How can a small protein hold on to a surface where oily side chains and exposed backbone lie among acidic groups that prefer water? That is the problem posed by this site on a YbjN domain-containing protein from Alphaproteobacteria.

Target sequence: MKAFVLGAVLACGMVSGANAQANSSDRPMTQFTRSALLSALSGIDAETEEQSGKPNISVTFDNGLMGDALLMACEDQQTSRNCLGTSILVTYETPDDATPAKVREAINEYNYRQNFGRAYLDPDGQITLRMYIIADGGITMANYKRQLALFSLSAAKLPDYVYGE

Starting 76-residue minibinder: GKSKYPYNKDLSDEQNRKIHRIYKDLIEKGEANPKTGKIIYKFVQGEELSEEDLKEIKENPVLLKYIKKLAAVMAE

This is the structural model for those sequences.
């Protein structure tokens, strides 16, 4: 019963609106939808852009950094149905004067010092910072937003390790 | 593929490190936002700025300041 009836509950009062509770930041999600991802990104003042025929969502965070989001582990990937994961990433150009060994050392130091996202060289030699968020076991919209925002802060720190003084 | 962090392959590594320092300063001062981030990215990449982008630069003294710093580095 979404509407609440209440001796003791009369003192506490609970109200069911038509699916307002399902959209609340307090109610855990057990899967991600495209709408939830877009709502979370909007809720942290990011701008998003979708492109026809592409499953990823282009993101510009409130600090100006640009990245890509993709729903993953979906029952139906084409419709993004029943997705258990969200991947968020930013890519960085590898410096021309850096050896692979120097780049790997910088990446290792980033990963040692920072908590959000993992950094790596991809097979094409680009530097990537990526974080994976799961819905399995339950996640609130507030937590989802928090993790996405923390990722954007981490993405601003990685360049200091690869391009820094 | 193009990186998503401002960088220009046609510039020297020293020029790109200076670009990073300028962009880092903007972020640390809390003066970047999605609009200015996109404009700076396009400018550093050498992409053509739209009329709307140019209007924002003209009307935003903070952005104009950083664009001027970036232009000076890119011309070195």
């Amino acid at each position: 019963m979404k509407a609440f009836v209440l001796g003791a509950v009369l003192a506490c009062g609970m109200v069911s609106g038509a699916n307002a509770q399902a959209n609340s930041s307090d109610r855990p999600m057990t899967q991600f939808t495209r709408s939830a991802l877009l709502s979370a990104l909007s809720g942290i003042d990011a701008e998003t852009e979708e492109q026809s025929g592409k499953p990823n969502i282009s993101v510009t965070f409130d600090n100006g950094l640009m990245g890509d989001a993709l729903l993953m582990a979906c029952e139906d990937q084409q419709t993004s149905r029943n997705c258990l994961g969200t991947s968020i990433l930013v890519t960085y150009e590898t410096p021309d004067d850096a050896t692979p060994a120097k780049v790997r050392e910088a990446i290792n130091e980033y990963n040692y010092r920072q908590n959000f996202g993992r950094a790596y060289l991809d097979p094409d030699g680009q530097i990537t910072l990526r974080m994976y968020i799961i819905a399995d076991g339950g996640i609130t919209m507030a937590n989802y937003k928090r993790q996405l925002a923390l990722f954007s802060l981490s993405a601003a720190k990685l360049p200091d390790y690869v391009y820094g003084e | 593929g193009k990186s998503k962090y401002p960088y220009n392959k046609d510039l020297s590594d020293e020029q790109n490190r200076k670009i990073h320092r300028i962009y880092k300063d903007l972020i640390e001062k809390g003066e970047a936002n999605p609009k200015t981030g996109k404009i700076i990215y396009k400018f550093v990449q050498g992409e053509e700025l739209s009329e709307e982008d140019l209007k924002e630069i003209k009307e935003n003294p903070v952005l104009l300041k950083y664009i001027k710093k970036l232009a000076a580095v890119m011309a070195e």

All structures and outcomes here are computed predictions, not measurements, and real binding may differ.

At the start, the binder's opening loop pairs its backbone with the target strand at T91. Binder helix 1 lies across target P159, D160 and Y163, while helix 2 meets target E47, T60 and M66. Each trial applies several swaps to the working design, the best so far, and is judged against it.

The first trial, G1M/K4H/Y41F, is far superior by the score and becomes the working design. Binder H4 keeps the lysine's backbone pairing with target T91, adds hydrogen bonds to it, and extends the packing from M66 to G67, V90 and T91. The other swaps preserve their contacts, so the compact, polar ring is the likeliest contributor, though it is not tested alone.

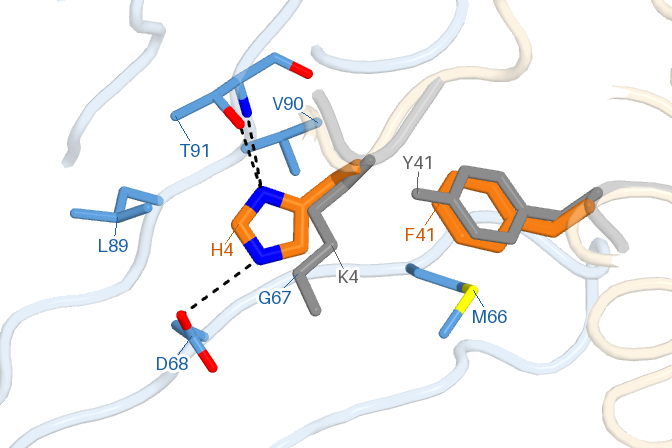
K4H and Y41F near target M66, G67, V90 and T91, with old side chains gray, new ones orange and target residues blue. In every panel, a dashed line is a polar contact in that particular model; a bond that most other predictions lack is treated as absent in the text.

D13G/Y23W/L26M is superior by the score and is carried forward too. Glycine gives up the aspartate's hydrogen bonds but removes a negative charge beside target D96 and D97. Binder W23 trades a hydrogen bond to the target backbone for packing against G64 and L65, while position 26 makes no lasting contact. Less repulsion and more burial may both help.

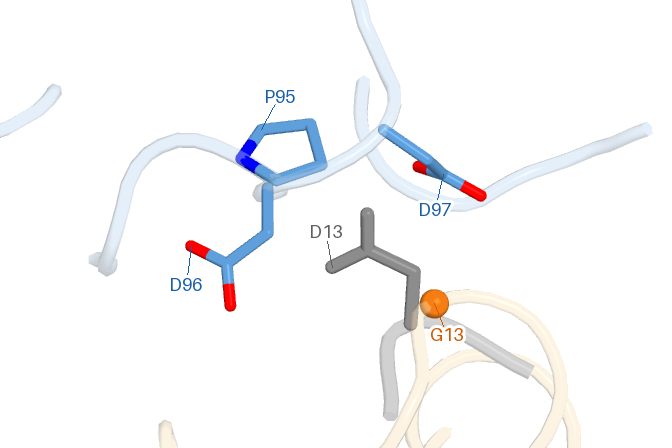
D13G beside target P95, D96 and D97.

With H4I/L11A/R17E, the result is far inferior by the score. The binder cannot be placed reliably, so contacts offer no explanation. Chemically, isoleucine lacks histidine's polar ring, and glutamate reverses the charge that paired with target D97.

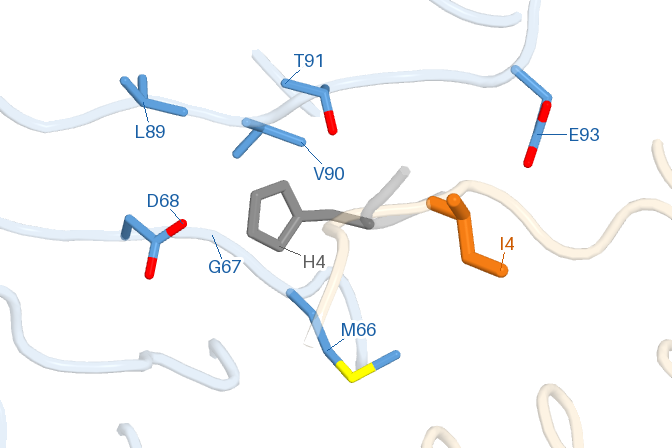
H4I with target M66, G67, V90 and T91.

Y7F/K9E/R21D proves inferior by the score. Without its hydroxyl, binder F7 still packs but loses the hydrogen bond to the backbone of target D96. E9 forfeits the salt bridge to target E93, and two new carboxylates probably suit this acidic surface poorly.

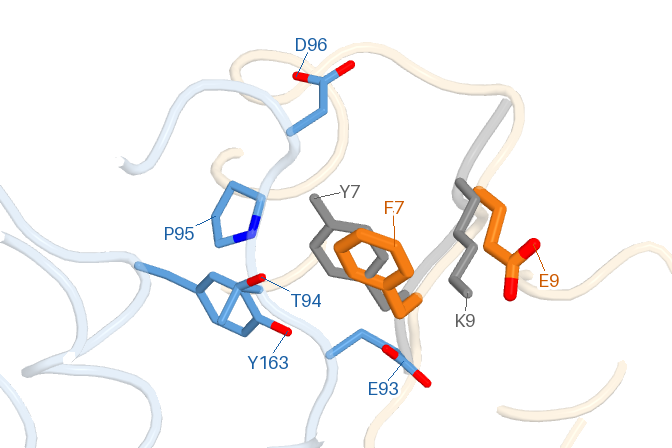
Y7F and K9E near target E93, P95, D96 and Y163.

Next comes E14Y/R17M/I27Q, which is inferior by the score. Binder R17 pairs with target D97 and rests on Y163, whereas methionine only grazes Y163. Q27 exchanges packing against target N63 and L65 for a hydrogen bond to the N63 backbone. Either loss could matter; position 14 has little contact to lose.

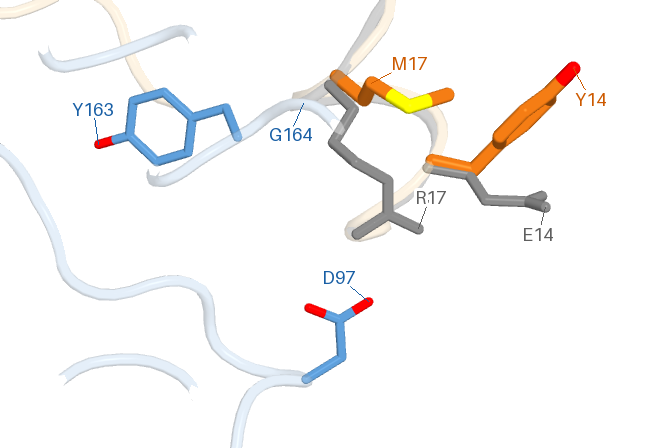
R17M and E14Y with target D97, Y163 and G164.

The K2E/H4K/E14K variant is inferior by the score. Back at binder position 4, lysine only brushes target M66 and T91, which supports the case for histidine. E2 also loses a faint contact, while position 14 stays at the fringe of target D97.

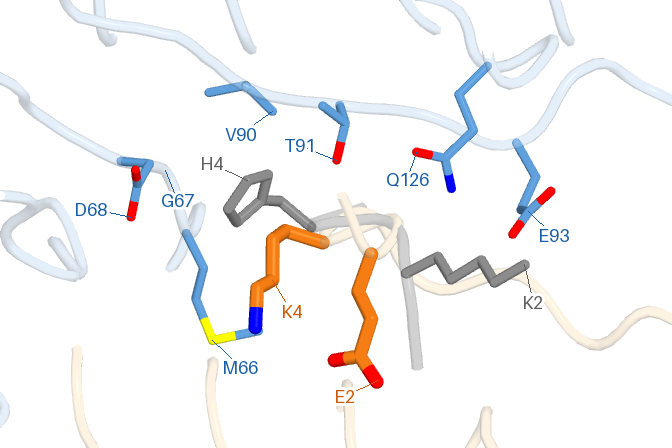
H4K and K2E near target M66, T91, E93 and Q126.

S3K/G13Y/W23Y comes out far inferior by the score. Binder K3 gains a salt bridge to target E93, and Y13 lies against target P95 and D97. However, binder R17 loses its bridge to D97, and binder positions 23 and 27 both release target L65. The new contacts apparently fail to repay these losses.

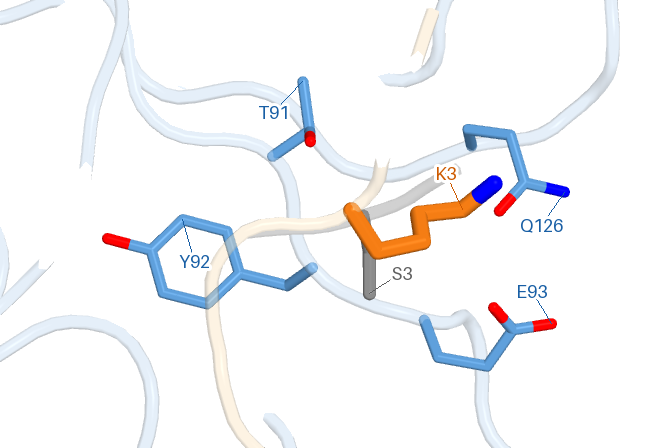
S3K beside target T91, Y92, E93 and Q126.

R17L/R21G/A32S gives a design inferior by the score. Leucine retains contact with target Y163 but cannot form a salt bridge with D97, and glycine may loosen binder helix 1. A new hydrogen bond from S32 to the backbone of target N63 seems not to compensate.

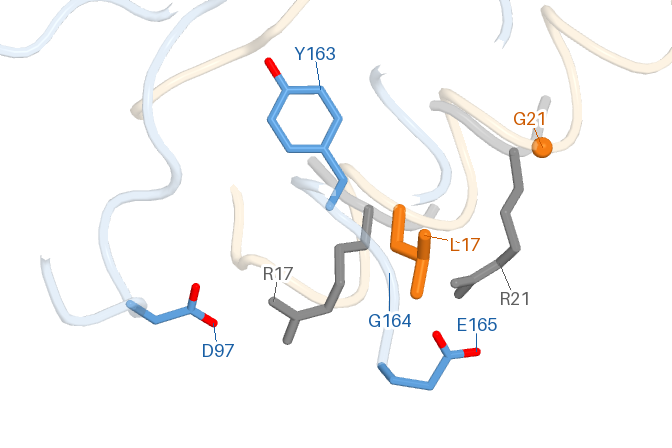
R17L and R21G with target D97, Y163, G164 and E165.

The trial of H4F/K9H/K38N is far inferior by the score. Binder F4 packs broadly and keeps the backbone pairing, yet lacks histidine's extra hydrogen bonds to target T91, suggesting that a ring alone is insufficient. The other swaps remove salt bridges to target E93 and E47, so the cause may be shared.

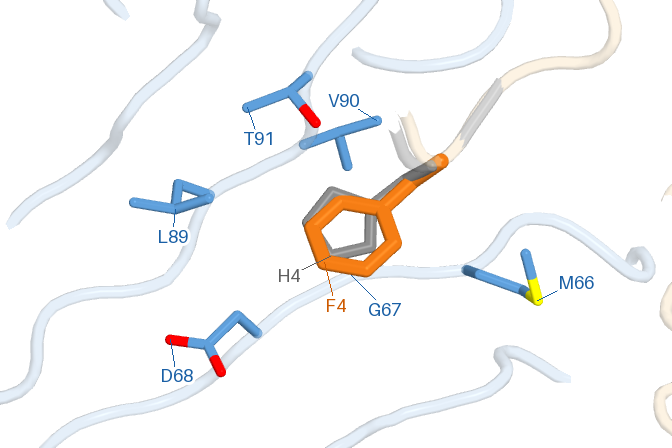
H4F with target M66, G67, D68, V90 and T91.

R17E/R21Y/N33L is far inferior to the working design by the score. Binder position 17 loses its bridge to target D97 and now puts a negative charge near target E165. Positions 21 and 33 remain peripheral, making the charge reversal the main suspect, although packing on target L65 also disappears.

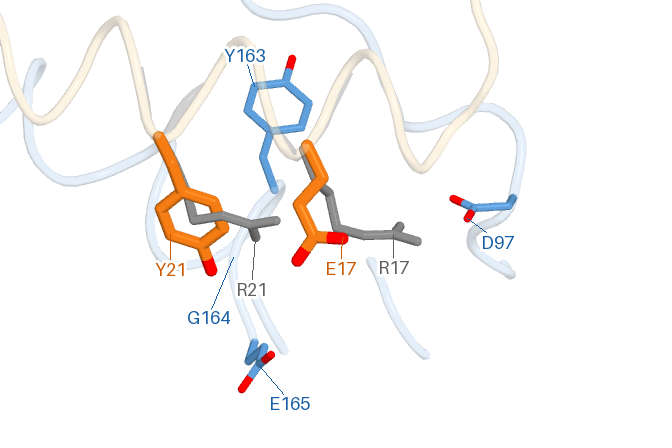
R17E and R21Y near target D97, Y163, G164 and E165.

For S3M/G13H/K38L, the outcome is far inferior by the score. Binder L38 reaches target M66 but abandons E47 and T60, and M3 no longer packs against target T91. H13 hydrogen-bonds to target D97 while binder R17 leaves target Y163. As with tyrosine, bulk at position 13 may disturb the arginine a helical turn away.

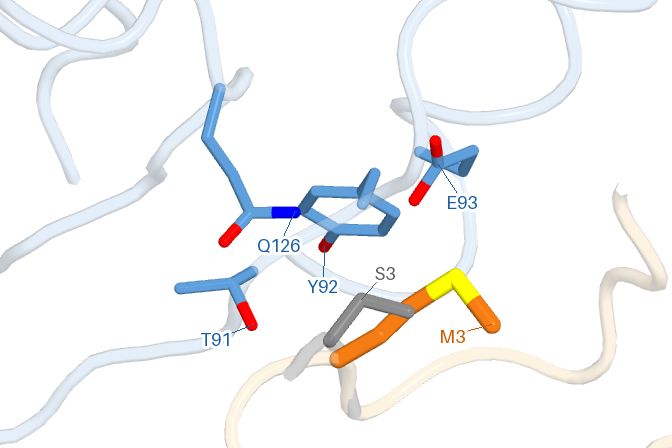
S3M beside target T91, Y92, E93 and Q126.

K2N/K9L/R21K turns out inferior by the score. Binder L9 still touches target E93 but cannot pair with its charge, and the other two positions stay marginal. The missing salt bridge is a plausible cause, along with lost packing on target L65.

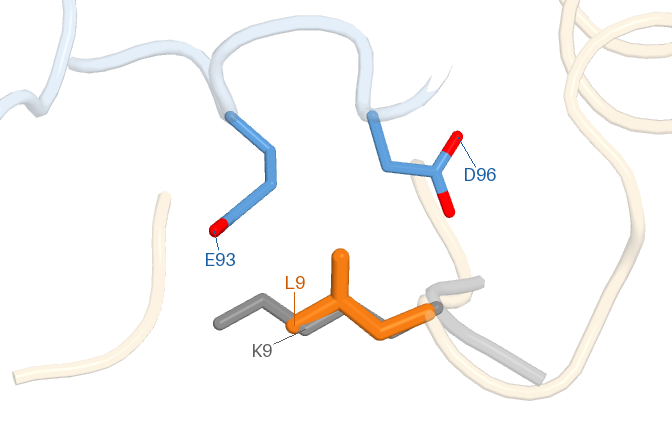
K9L with target E93 and D96.

E14K/M26L/F41Y is about level by the score, and the working design stays as it is. Either ring at binder position 41 rests on target M66, position 14 still skims target D97, and position 26 remains out of steady contact. Unless their effects cancel, these swaps matter little.

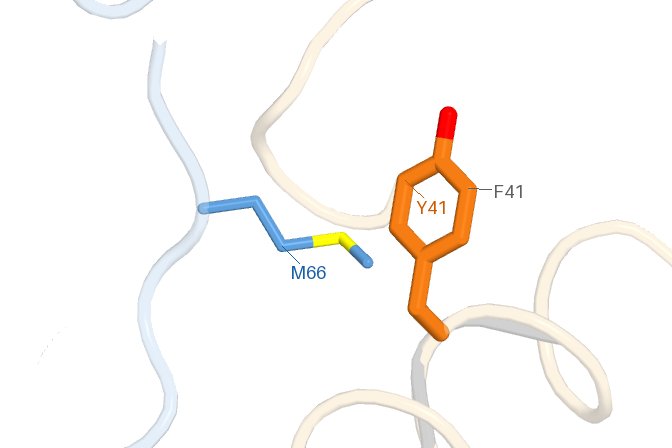
F41Y beside target M66.

The combination S3Y/H4K/R17K is far inferior by the score. Binder K4 retains only M66 packing and T91 backbone pairing on the target, and neighbouring Y5 loses its own backbone bond to T91. K17 lies against target G164 and E165 instead of bridging to D97, so positive charge alone may not replace arginine.

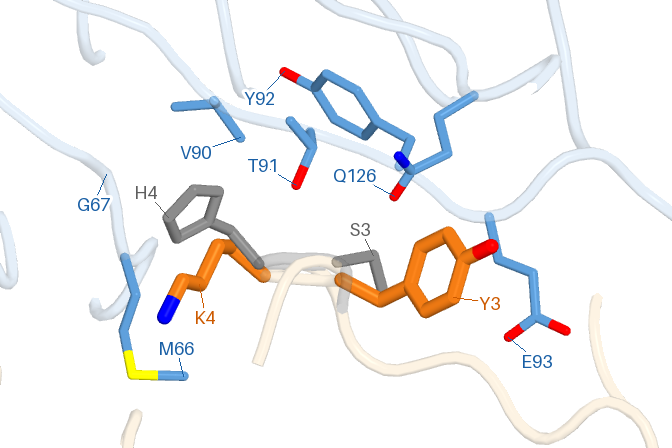
H4K and S3Y near target M66, T91, Y92, E93 and Q126.

H4S/Y5R/L11Y ranks far inferior by the score. No dependable bound arrangement emerges, so any explanation is tentative. The swaps remove both the histidine at the target strand and the tyrosine nestled among target L65, Y92, P159 and Y163, which may unseat the binder's loop.

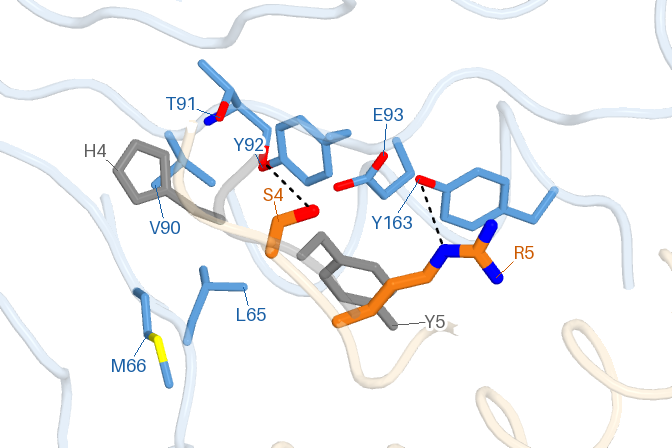
H4S and Y5R with target L65, M66, T91, Y92 and Y163.

The best design overall comes from the second trial and carries G1M/K4H/D13G/Y23W/L26M/Y41F. It is far superior to the start by the score, and its interface is predicted with confidence.

Final sequence: MKSHYPYNKDLSGEQNRKIHRIWKDMIEKGEANPKTGKIIFKFVQGEELSEEDLKEIKENPVLLKYIKKLAAVMAE

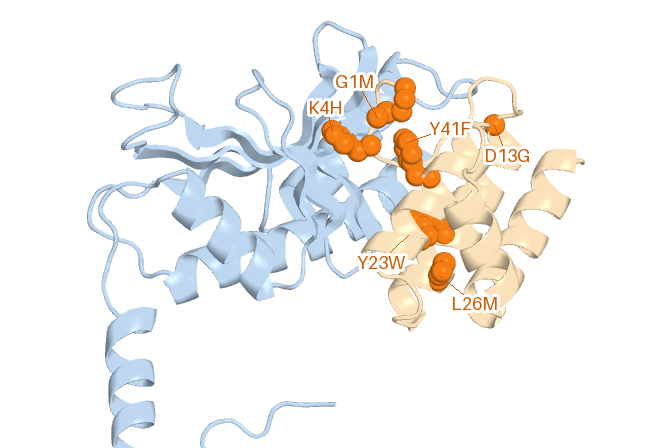
The whole final complex, with the target pale blue, the binder pale orange and side chains that differ from the start as orange spheres.

Because swaps always come in groups, preferences at single positions are inferences. The predictions favor a binder loop paired with target T91, with a small serine at 3, a histidine at 4 that both packs and hydrogen-bonds, and tyrosines at 5 and 7. They favor nonpolar cover from binder W23 and I27 over target L65, and accept phenylalanine or tyrosine at 41 against target M66. Binder H20, K24 and P34 also carry contacts but are never varied.

Around this core, the predictions favor basic side chains that reach particular target acids: K9 to E93, R17 to D97 and K38 to E47, with glycine at 13 leaving room. They disfavor acidic residues facing the target's acidic loops, bulk at binder positions 3 and 13, and new contacts bought at the cost of those salt bridges or the hydrogen bonds to T91.